# Tuning a helical minibinder against an RNase H domain

The surface covered by this binder was a patchwork of loops and helices: an asparagine-proline loop, a helical stretch presenting leucine and glutamine, and a basic loop carrying tryptophan and histidine. It belongs to an RNase H type-1 domain-containing protein from Actinomycetota.

Target sequence: MSRQYVIEADGGSRGNPGPAAYGTVVRDANDGRIVAEAAGYLGETTNNVAEYNGLVTGLQIVARLDPEAHVEARLDSKLVVEQMSGRWKIKHPDMRQLALQARDAFPAHQVTYTWVPREQNKLADALVNESLDAIAVGSDGEIERLY

Starting binder, 71 residues: DDEEAIFLAVLAEQVRRGIYTPRQARLFYEKGFAPARKDLRKALREGGEDAARDVVYEYYLLYKEIVRALQ

Co-folded model of the target and the binder:
Amino acid sequence: MSRQYVIEADGGSRGNPGPAAYGTVVRDANDGRIVAEAAGYLGETTNNVAEYNGLVTGLQIVARLDPEAHVEARLDSKLVVEQMSGRWKIKHPDMRQLALQARDAFPAHQVTYTWVPREQNKLADALVNESLDAIAVGSDGEIERLY
Amino acid sequence: DDEEAIFLAVLAEQVRRGIYTPRQARLFYEKGFAPARKDLRKALREGGEDAARDVVYEYYLLYKEIVRALQ
């Protein structure tokens, strides 16, 4: 029986560009339970790069859990959702590289991309801020929690 | 015009932050706006100002090396 997961992915910078981090939450779609959380610091970059990194990380986590699962990837970035859905062209080589990493991490036909408003992506946003706050006080900003 | 205003607002922010000089911002506008205009109009229509700003920042990445080299 194939499992279904939901990824809630986010990324952000303090200033755009600026100190940036990604955050991602992986849920079992059947019961809504969080099965993984991750975040990491990216250095100085844009919101776009950070958002893509949250997606790639979430897909890599699901690939380790169940490579045959179906994934709904939820992001509050219209750009990432539209580019990964093929409706908008990807202009920058860095975005194209990250999109290829997402494609390599998990089969495209098993992923659906959904835009959500920012207020529906708060847990992933909190992970971004947790990473950036850790960096601000001299910690490494890397978070990975498996449940 | 709405898409131009969004492009210029991003540039103005980068100047206020000290990331671009006014000369660098003018150069980015001169080289970057016309190629980006259609994409910006589409993004604004389909996803509003937030989506359009994200598109400007993708173009920002494309042109930042050229803008900095020309000073």
């Amino acid at each position: 029986m194939s499992r279904q997961y939901v990824i809630e992915a986010d990324g952000g910078s303090r200033g755009n560009p600026g100190p940036a981090a990604y955050g991602t939450v992986v849920r079992d779609a059947n019961d809504g339970r969080i099965v993984a959380e991750a975040a990491g610091y990216l250095g100085e970059t844009t919101n776009n790069v950070a958002e893509y990194n949250g997606l790639v990380t979430g897909l890599q986590i699901v690939a380790r859990l169940d490579p045959e699962a179906h994934v709904e990837a939820r992001l509050d970035s219209k750009l990432v959702v539209e580019q990964m859905s093929g409706r908008w062209k990807i202009k920058h080589p860095d975005m194209r590289q990250l999109a290829l990493q997402a494609r390599d991490a998990f089969p495209a036909h098993q992923v659906t991309y959904t835009w959500v408003p920012r207020e529906q992506n708060k847990l992933a946003d909190a992970l971004v801020n947790e990473s950036l706050d850790a960096i601000a006080v001299g910690s490494d900003g890397e978070i990975e929690r498996l449940y | 015009d709405d898409e131009e205003a969004i492009f210029l607002a991003v540039l103005a922010e980068q100047v206020r932050r000290g990331i671009y000089t006014p000369r660098q911002a003018r150069l980015f506008y001169e080289k970057g706006f016309a190629p980006a205009r259609k994409d910006l109009r589409k993004a604004l229509r389909e996803g509003g100002e937030d989506a359009a700003r994200d598109v400007v920042y993708e173009y920002y990445l494309l042109y930042k090396e050229i803008v900095r080299a020309l000073q």

Every structure and every statement about binding here comes from computation, with no experimental measurement behind it.

Binder helix 1 met the target loop G15–P17, while helix 2 reached target R87, W88 and K91. Helix 3 had the broadest footprint, including target N16, N48, L79, Q83 and H92. Each step applied script-chosen changes to the running best and was compared with that design.

## Step 1: E58D

Binder E58, in helix 3, hydrogen-bonded to target Q83 and the backbone of K91 and H92, and lay against K91, H92 and M95. Shortening it to aspartate made the modelled interaction much weaker. D58 retained only the bond to the H92 backbone. Since the charge was unchanged, lost reach was the likely problem.

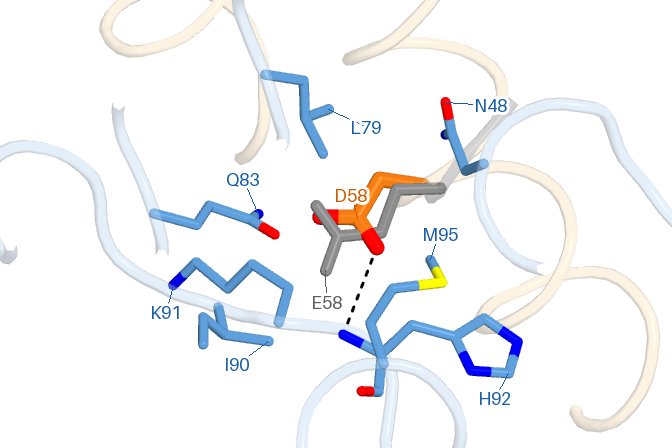
Binder change E58D near target Q83, K91, H92 and M95, with the old side chain gray, the new one orange and target residues blue. In every panel, a dashed line is a polar contact in that particular model; the description keeps to bonds found in a majority of the models.

## Step 2: E46W and L62S

Binder E46, in helix 2, hydrogen-bonded to target W88 and sat near the like-charged E82; binder L62, in helix 3, rested on target H92. With tryptophan and serine in their places, the design came out far behind in the prediction. It could not be placed reliably on the target. Added bulk or lost packing may have outweighed any relief of charge repulsion.

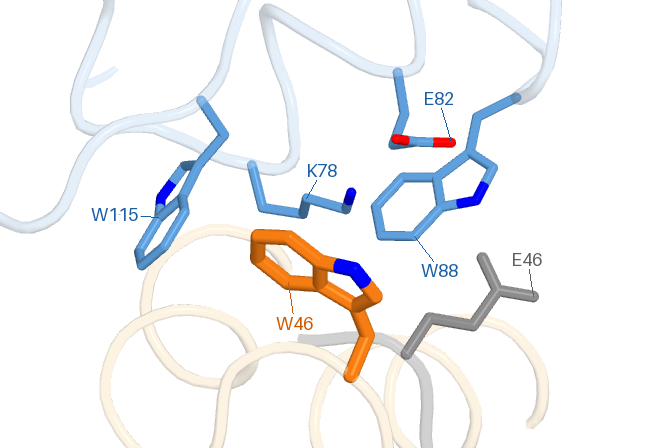
Binder change E46W beside target K78, E82, W88 and W115.

## Step 3: I19T and E58T

Threonine replaced both binder I19, a loop residue that grazed target P17, and binder E58, the partner of target Q83, K91 and H92. Predicted binding was far weaker, and no dependable pose emerged. Threonine was probably too short to reproduce the glutamate's hydrogen bonds, though this step did not separate the changes.

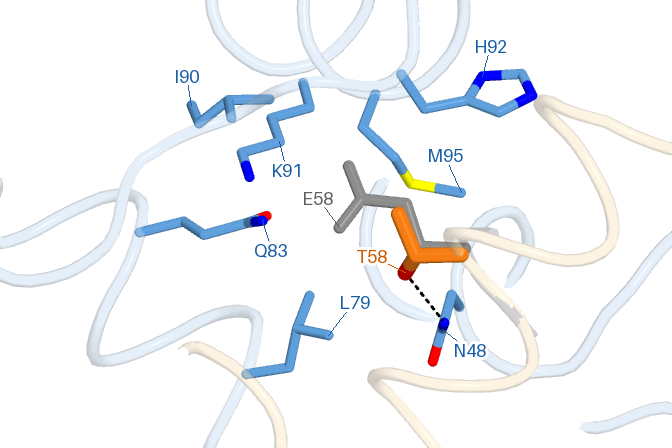
Binder change E58T among target Q83, K91, H92 and M95.

## Step 4: E58A

Alanine removed the carboxylate through which binder E58 linked target Q83 to the K91–H92 backbone. This was predicted to weaken binding greatly, and the binder's placement became uncertain. A methyl group cannot hydrogen-bond, which suggested that those polar links helped position helix 3.

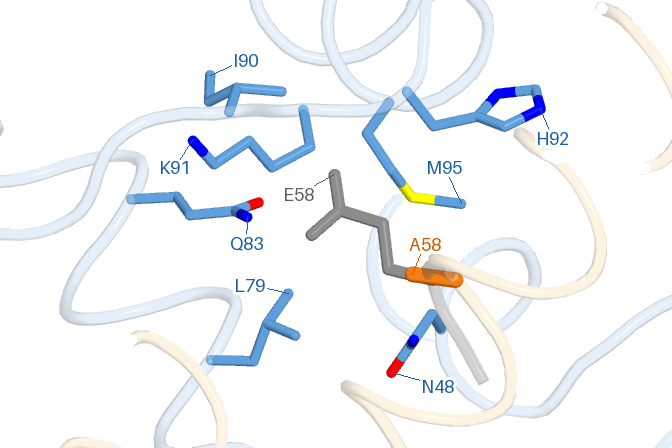
Binder change E58A, laid onto the earlier design's pose, near target Q83, K91 and H92.

## Step 5: A43E and Y57F

Binder A43, in helix 2, sat against target W88, while binder Y57, in helix 3, leaned on target N16 and hydrogen-bonded to its backbone. The modelled interaction got much weaker with this pair, leaving no trustworthy contacts to inspect. Phenylalanine lacks tyrosine's hydroxyl, and glutamate would bring charge against an aromatic surface. Either could have been responsible.

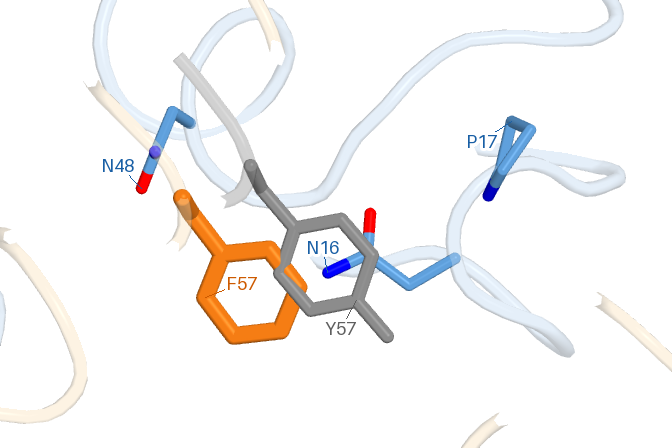
Binder change Y57F beside target N16, P17 and N48.

## Step 6: A51S

Binder A51, in helix 3, touched target K78. Serine added just a hydroxyl, yet was predicted to impair binding severely. S51 still touched K78, so the contacts did not explain the result. Serine's lower helix propensity, or the cost of burying a polar group, might have contributed.

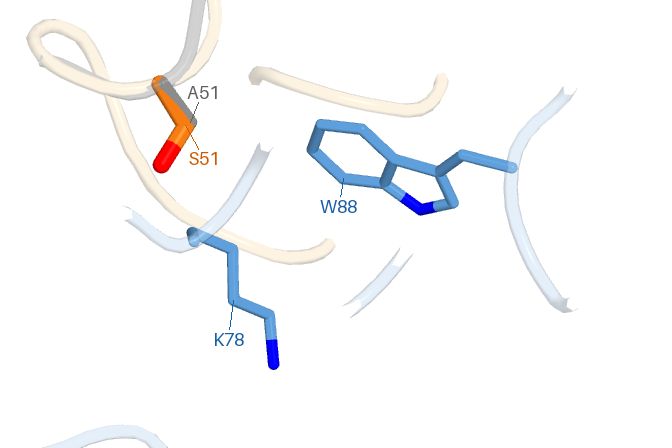
Binder change A51S next to target K78 and W88.

## Step 7: A43I

Isoleucine enlarged binder A43, the small helix 2 residue facing target W88. The variant came out behind in the prediction. I43 still met W88, binder A51 now touched it too, and binder E46 was no longer close to target E82. These apparently helpful shifts did not account for the loss; perhaps a branched side chain fitted the space less comfortably.

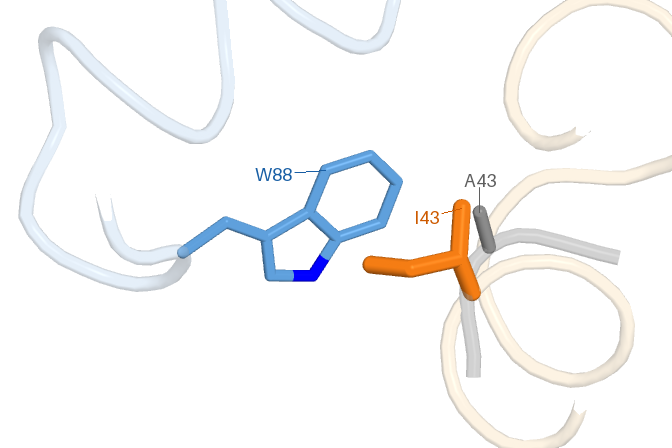
Binder change A43I with target W88.

## Step 8: K42Y

Binder K42, in helix 2, hydrogen-bonded to the backbone of target R87. With tyrosine there, predicted binding was much weaker and the bound arrangement was unresolved. Lysine's flexible chain can steer its amine toward a backbone carbonyl, a geometry that a rigid ring probably could not match.

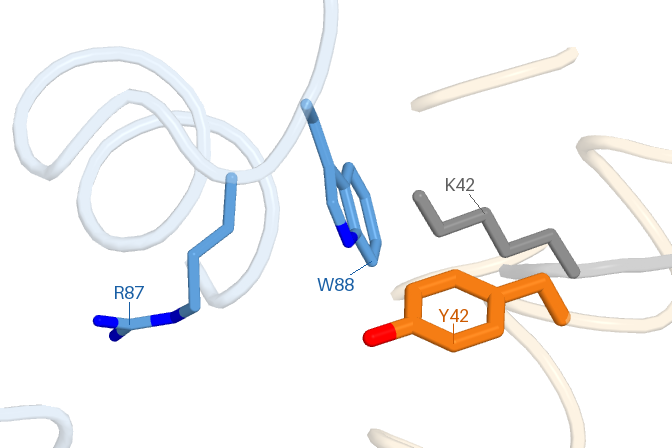
Binder change K42Y beside target R87 and W88.

## Step 9: D54E and L61I

Both changes were in helix 3. Binder D54 lay against target L79 and bonded through its own backbone to N48; binder L61 contacted target T46 and H92, with its backbone bonding to H92. The pair was predicted to weaken binding sharply, and gave no reliable pose. Extra length at 54 or altered branching at 61 may have disturbed the helix's close approach.

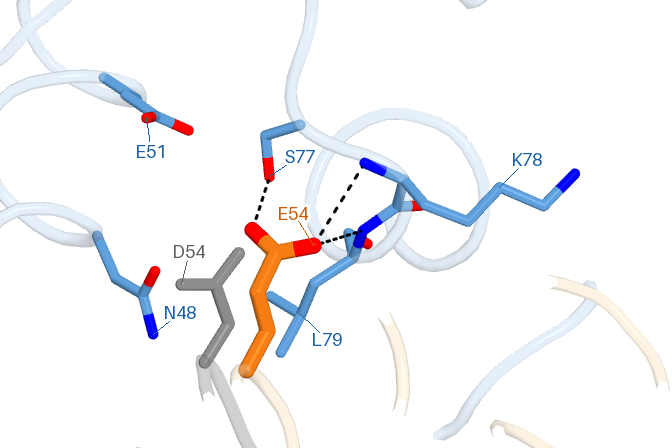
Binder change D54E near target N48, S77, K78 and L79.

## Step 10: E58L and Y59F

Binder E58 hydrogen-bonded to target Q83 and the K91–H92 backbone, and its neighbor Y59 rested against target K91. Making both nonpolar left the design far behind in the prediction, with no well-defined placement. Loss of the glutamate's bonds was the likelier cause given step 4, although Y59F was never tested alone.

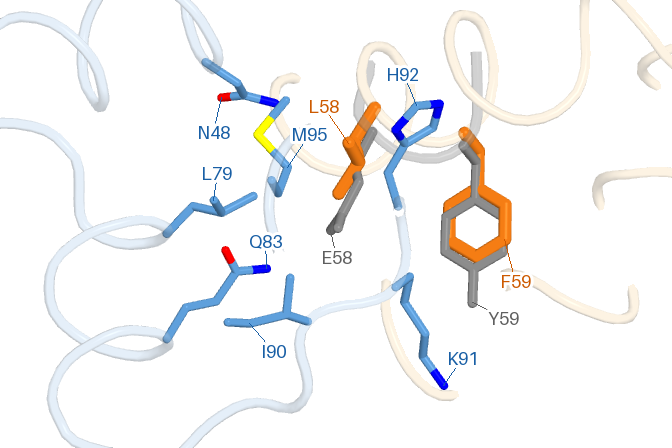
Binder changes E58L and Y59F, laid onto the earlier design's pose, near target Q83, K91, H92 and M95.

## Step 11: D50P

Binder D50, early in helix 3, only brushed target R118. Proline made the modelled interaction far weaker, and the binder had no convincing position on the target. With so little direct contact to lose, a backbone effect seemed plausible, since proline restricts local geometry and lacks an amide hydrogen.

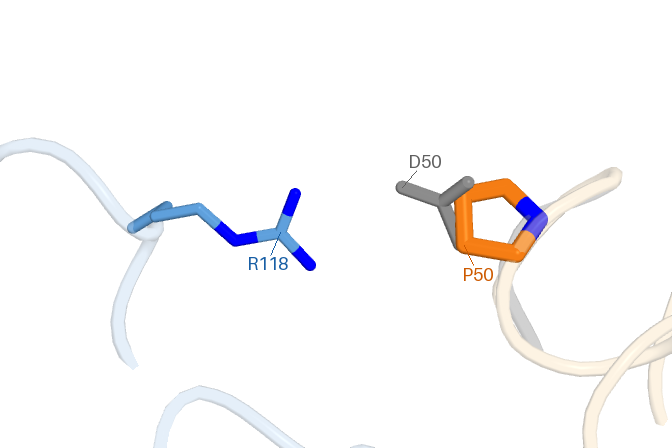
Binder change D50P, laid onto the earlier design's pose, with target R118.

## Step 12: Y57H

Histidine replaced binder Y57, which lay on target N16 and hydrogen-bonded to its backbone. The change was predicted to impair binding greatly, and new contacts could not be assigned with confidence. Histidine can hydrogen-bond but is shorter, so it probably could not reach where the tyrosine hydroxyl had.

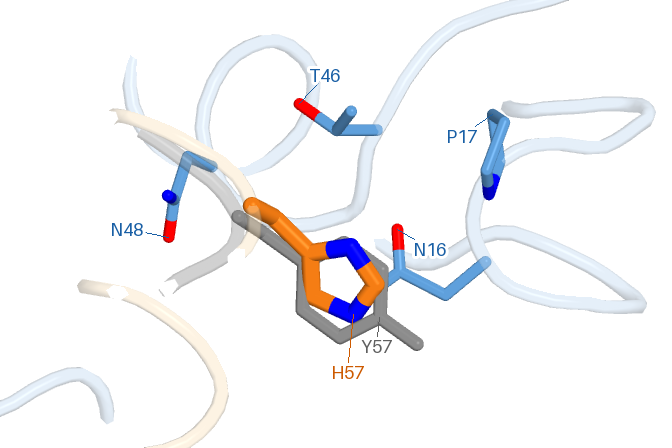
Binder change Y57H, laid onto the earlier design's pose, near target N16, P17, T46 and N48.

## Step 13: L62I

Binder L62, which rested on target H92, became its isomer isoleucine. The modelled interaction got stronger, and this design became the running best. I62 contacted both K91 and H92. Binder K42 also gained packing against target W88, while binder Y59 lost its contact with K91. The different branching probably suited this loop better while keeping the side chain nonpolar.

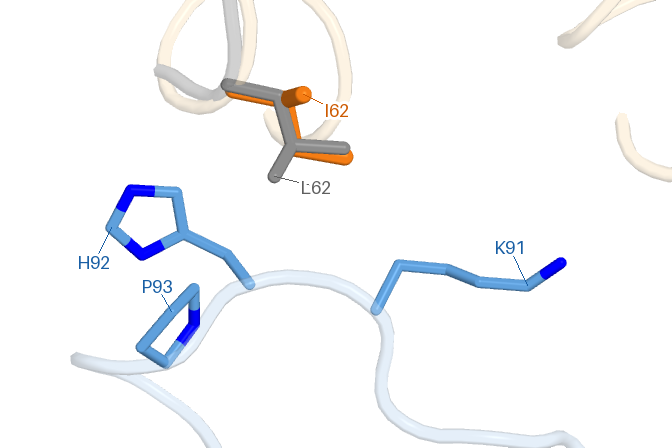
Binder change L62I beside target K91, H92 and P93.

## Step 14: E58D

With I62 in place, binder E58 still bridged target Q83 and the K91–H92 backbone. Aspartate in this background made predicted binding much weaker. D58 bonded to target N48 and Q83 but no longer held the loop. Binder Y60 also lost contact with target T46, and binder L61 lost its backbone bond to H92. Together with step 1, this suggested that aspartate could reach either side of the site but could not span it.

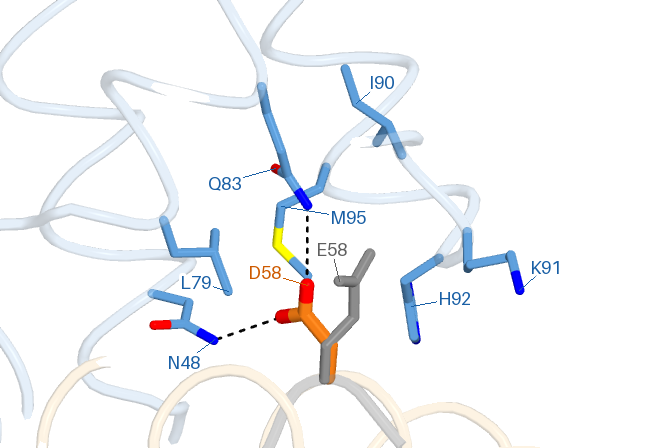
Binder change E58D among target N48, Q83, K91 and H92.

## Step 15: D50R

Binder D50 had no persistent target contact in the running best. Reversing its charge with arginine put the design far behind in the prediction. R50 nevertheless formed salt bridges with target E51 and D76 and bonded to the D76 backbone, while binder R17 traded a backbone bond with target N16 for one with G15. The contacts did not explain the loss. Desolvating the charges may have been costly, or aspartate may have stabilized the start of helix 3, which would also fit step 11.

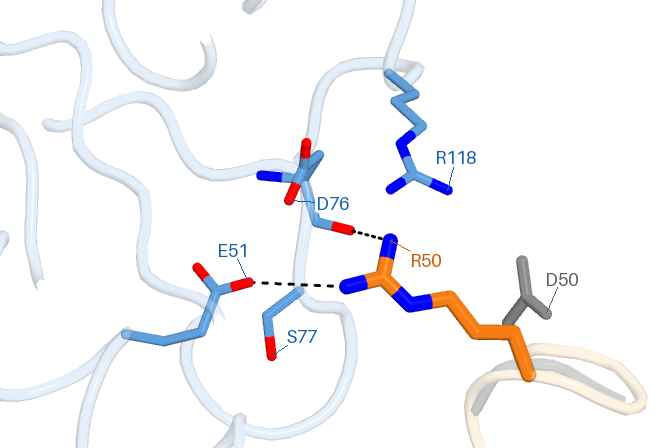
Binder change D50R near target E51, D76, S77 and R118.

## Step 16: Q14L and I19T

Binder Q14, in helix 1, had originally bonded to the target N16 backbone but had no steady contact in the running best, where binder I19 lay against target P17. Together these changes were predicted to strengthen binding, and both were carried forward.

L14 lightly touched target N16 and P17, T19 kept the P17 contact, and binder R17 lost its bond to the P17 backbone. The contacts offered no clear reason for the gain. Leucine's helix preference may have helped, but neither change could be credited alone. The tolerance of T19 here did point toward E58T as the trouble in step 3.

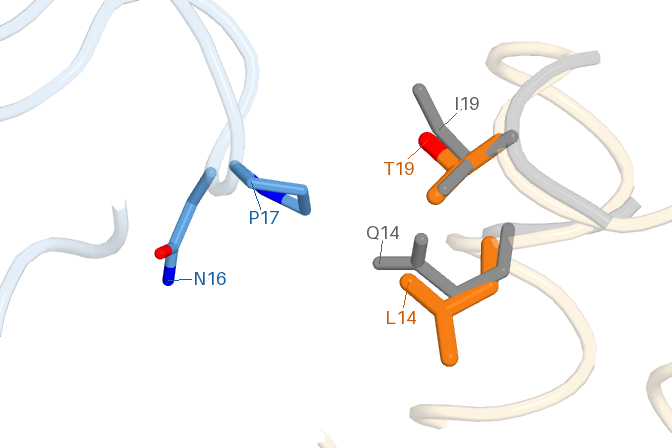
Binder changes I19T and Q14L beside target N16 and P17.

## Step 17: R17N and E58L

Binder R17, in helix 1, rested on target G15 and bonded to the G15 and N16 backbone, while binder E58 held its links to target Q83, K91 and H92. Replacing both made the modelled interaction much weaker.

N17 merely skimmed the G15–P17 loop, and L58 kept only the packing against M95. Binder Y59 gained a hydrogen bond to target K91, while binder I62 lost its K91 contact. Both changed positions gave up hydrogen bonds, so both may have contributed.

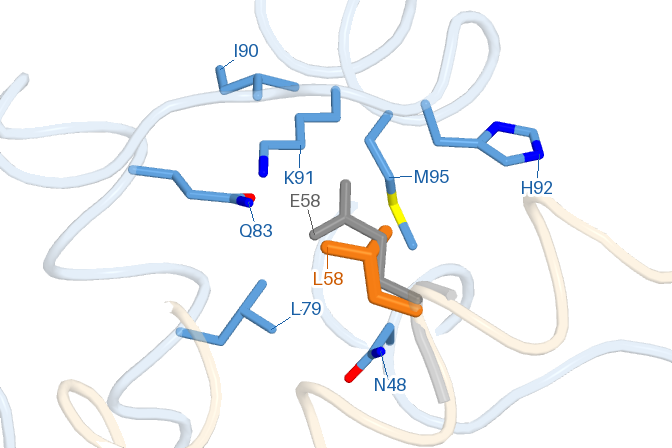
Binder change E58L among target Q83, K91, H92 and M95.

## The resulting design

The overall best came from step 16 and carried Q14L, I19T and L62I. Its predicted binding was far stronger than the starting design's, and its interface was modelled with confidence.

Final sequence: DDEEAIFLAVLAELVRRGTYTPRQARLFYEKGFAPARKDLRKALREGGEDAARDVVYEYYLIYKEIVRALQ

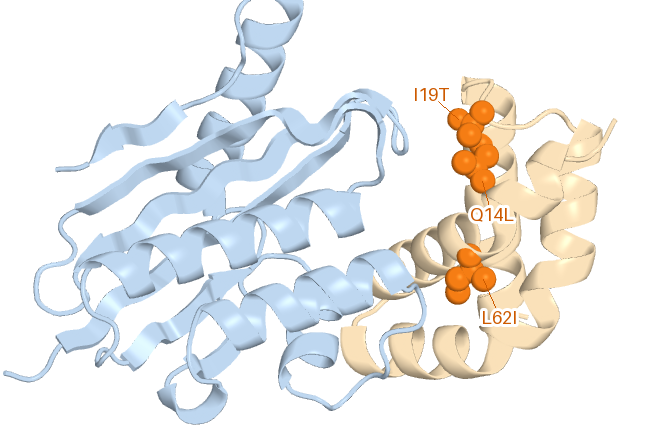
The whole final complex, with the target pale blue, the binder pale orange and the side chains changed by Q14L, I19T and L62I as orange spheres.

## What this target wants from a binder

The predictions most clearly favored glutamate at binder position 58, apparently for the length and polarity needed to join target Q83 to the K91–H92 backbone. They also favored Y57 against target N16 and K42 reaching the R87 backbone. Binder R17 offered similar backbone recognition at G15 and N16, though it was never changed alone.

For packing, the models preferred small alanines at binder positions 43 and 51, facing target W88 and K78, and isoleucine at 62 against K91 and H92. Binder L14 and T19 were favored as a pair near target P17. Binder E46, D54 and L61 were tested only in combinations, while the D39 salt bridge to target K91 and the Y60 packing on P17 and T46 went untested.

The predictions argued against shortening or neutralizing binder E58, enlarging the interface alanines, and putting proline or arginine at position 50, even when arginine brought new salt bridges.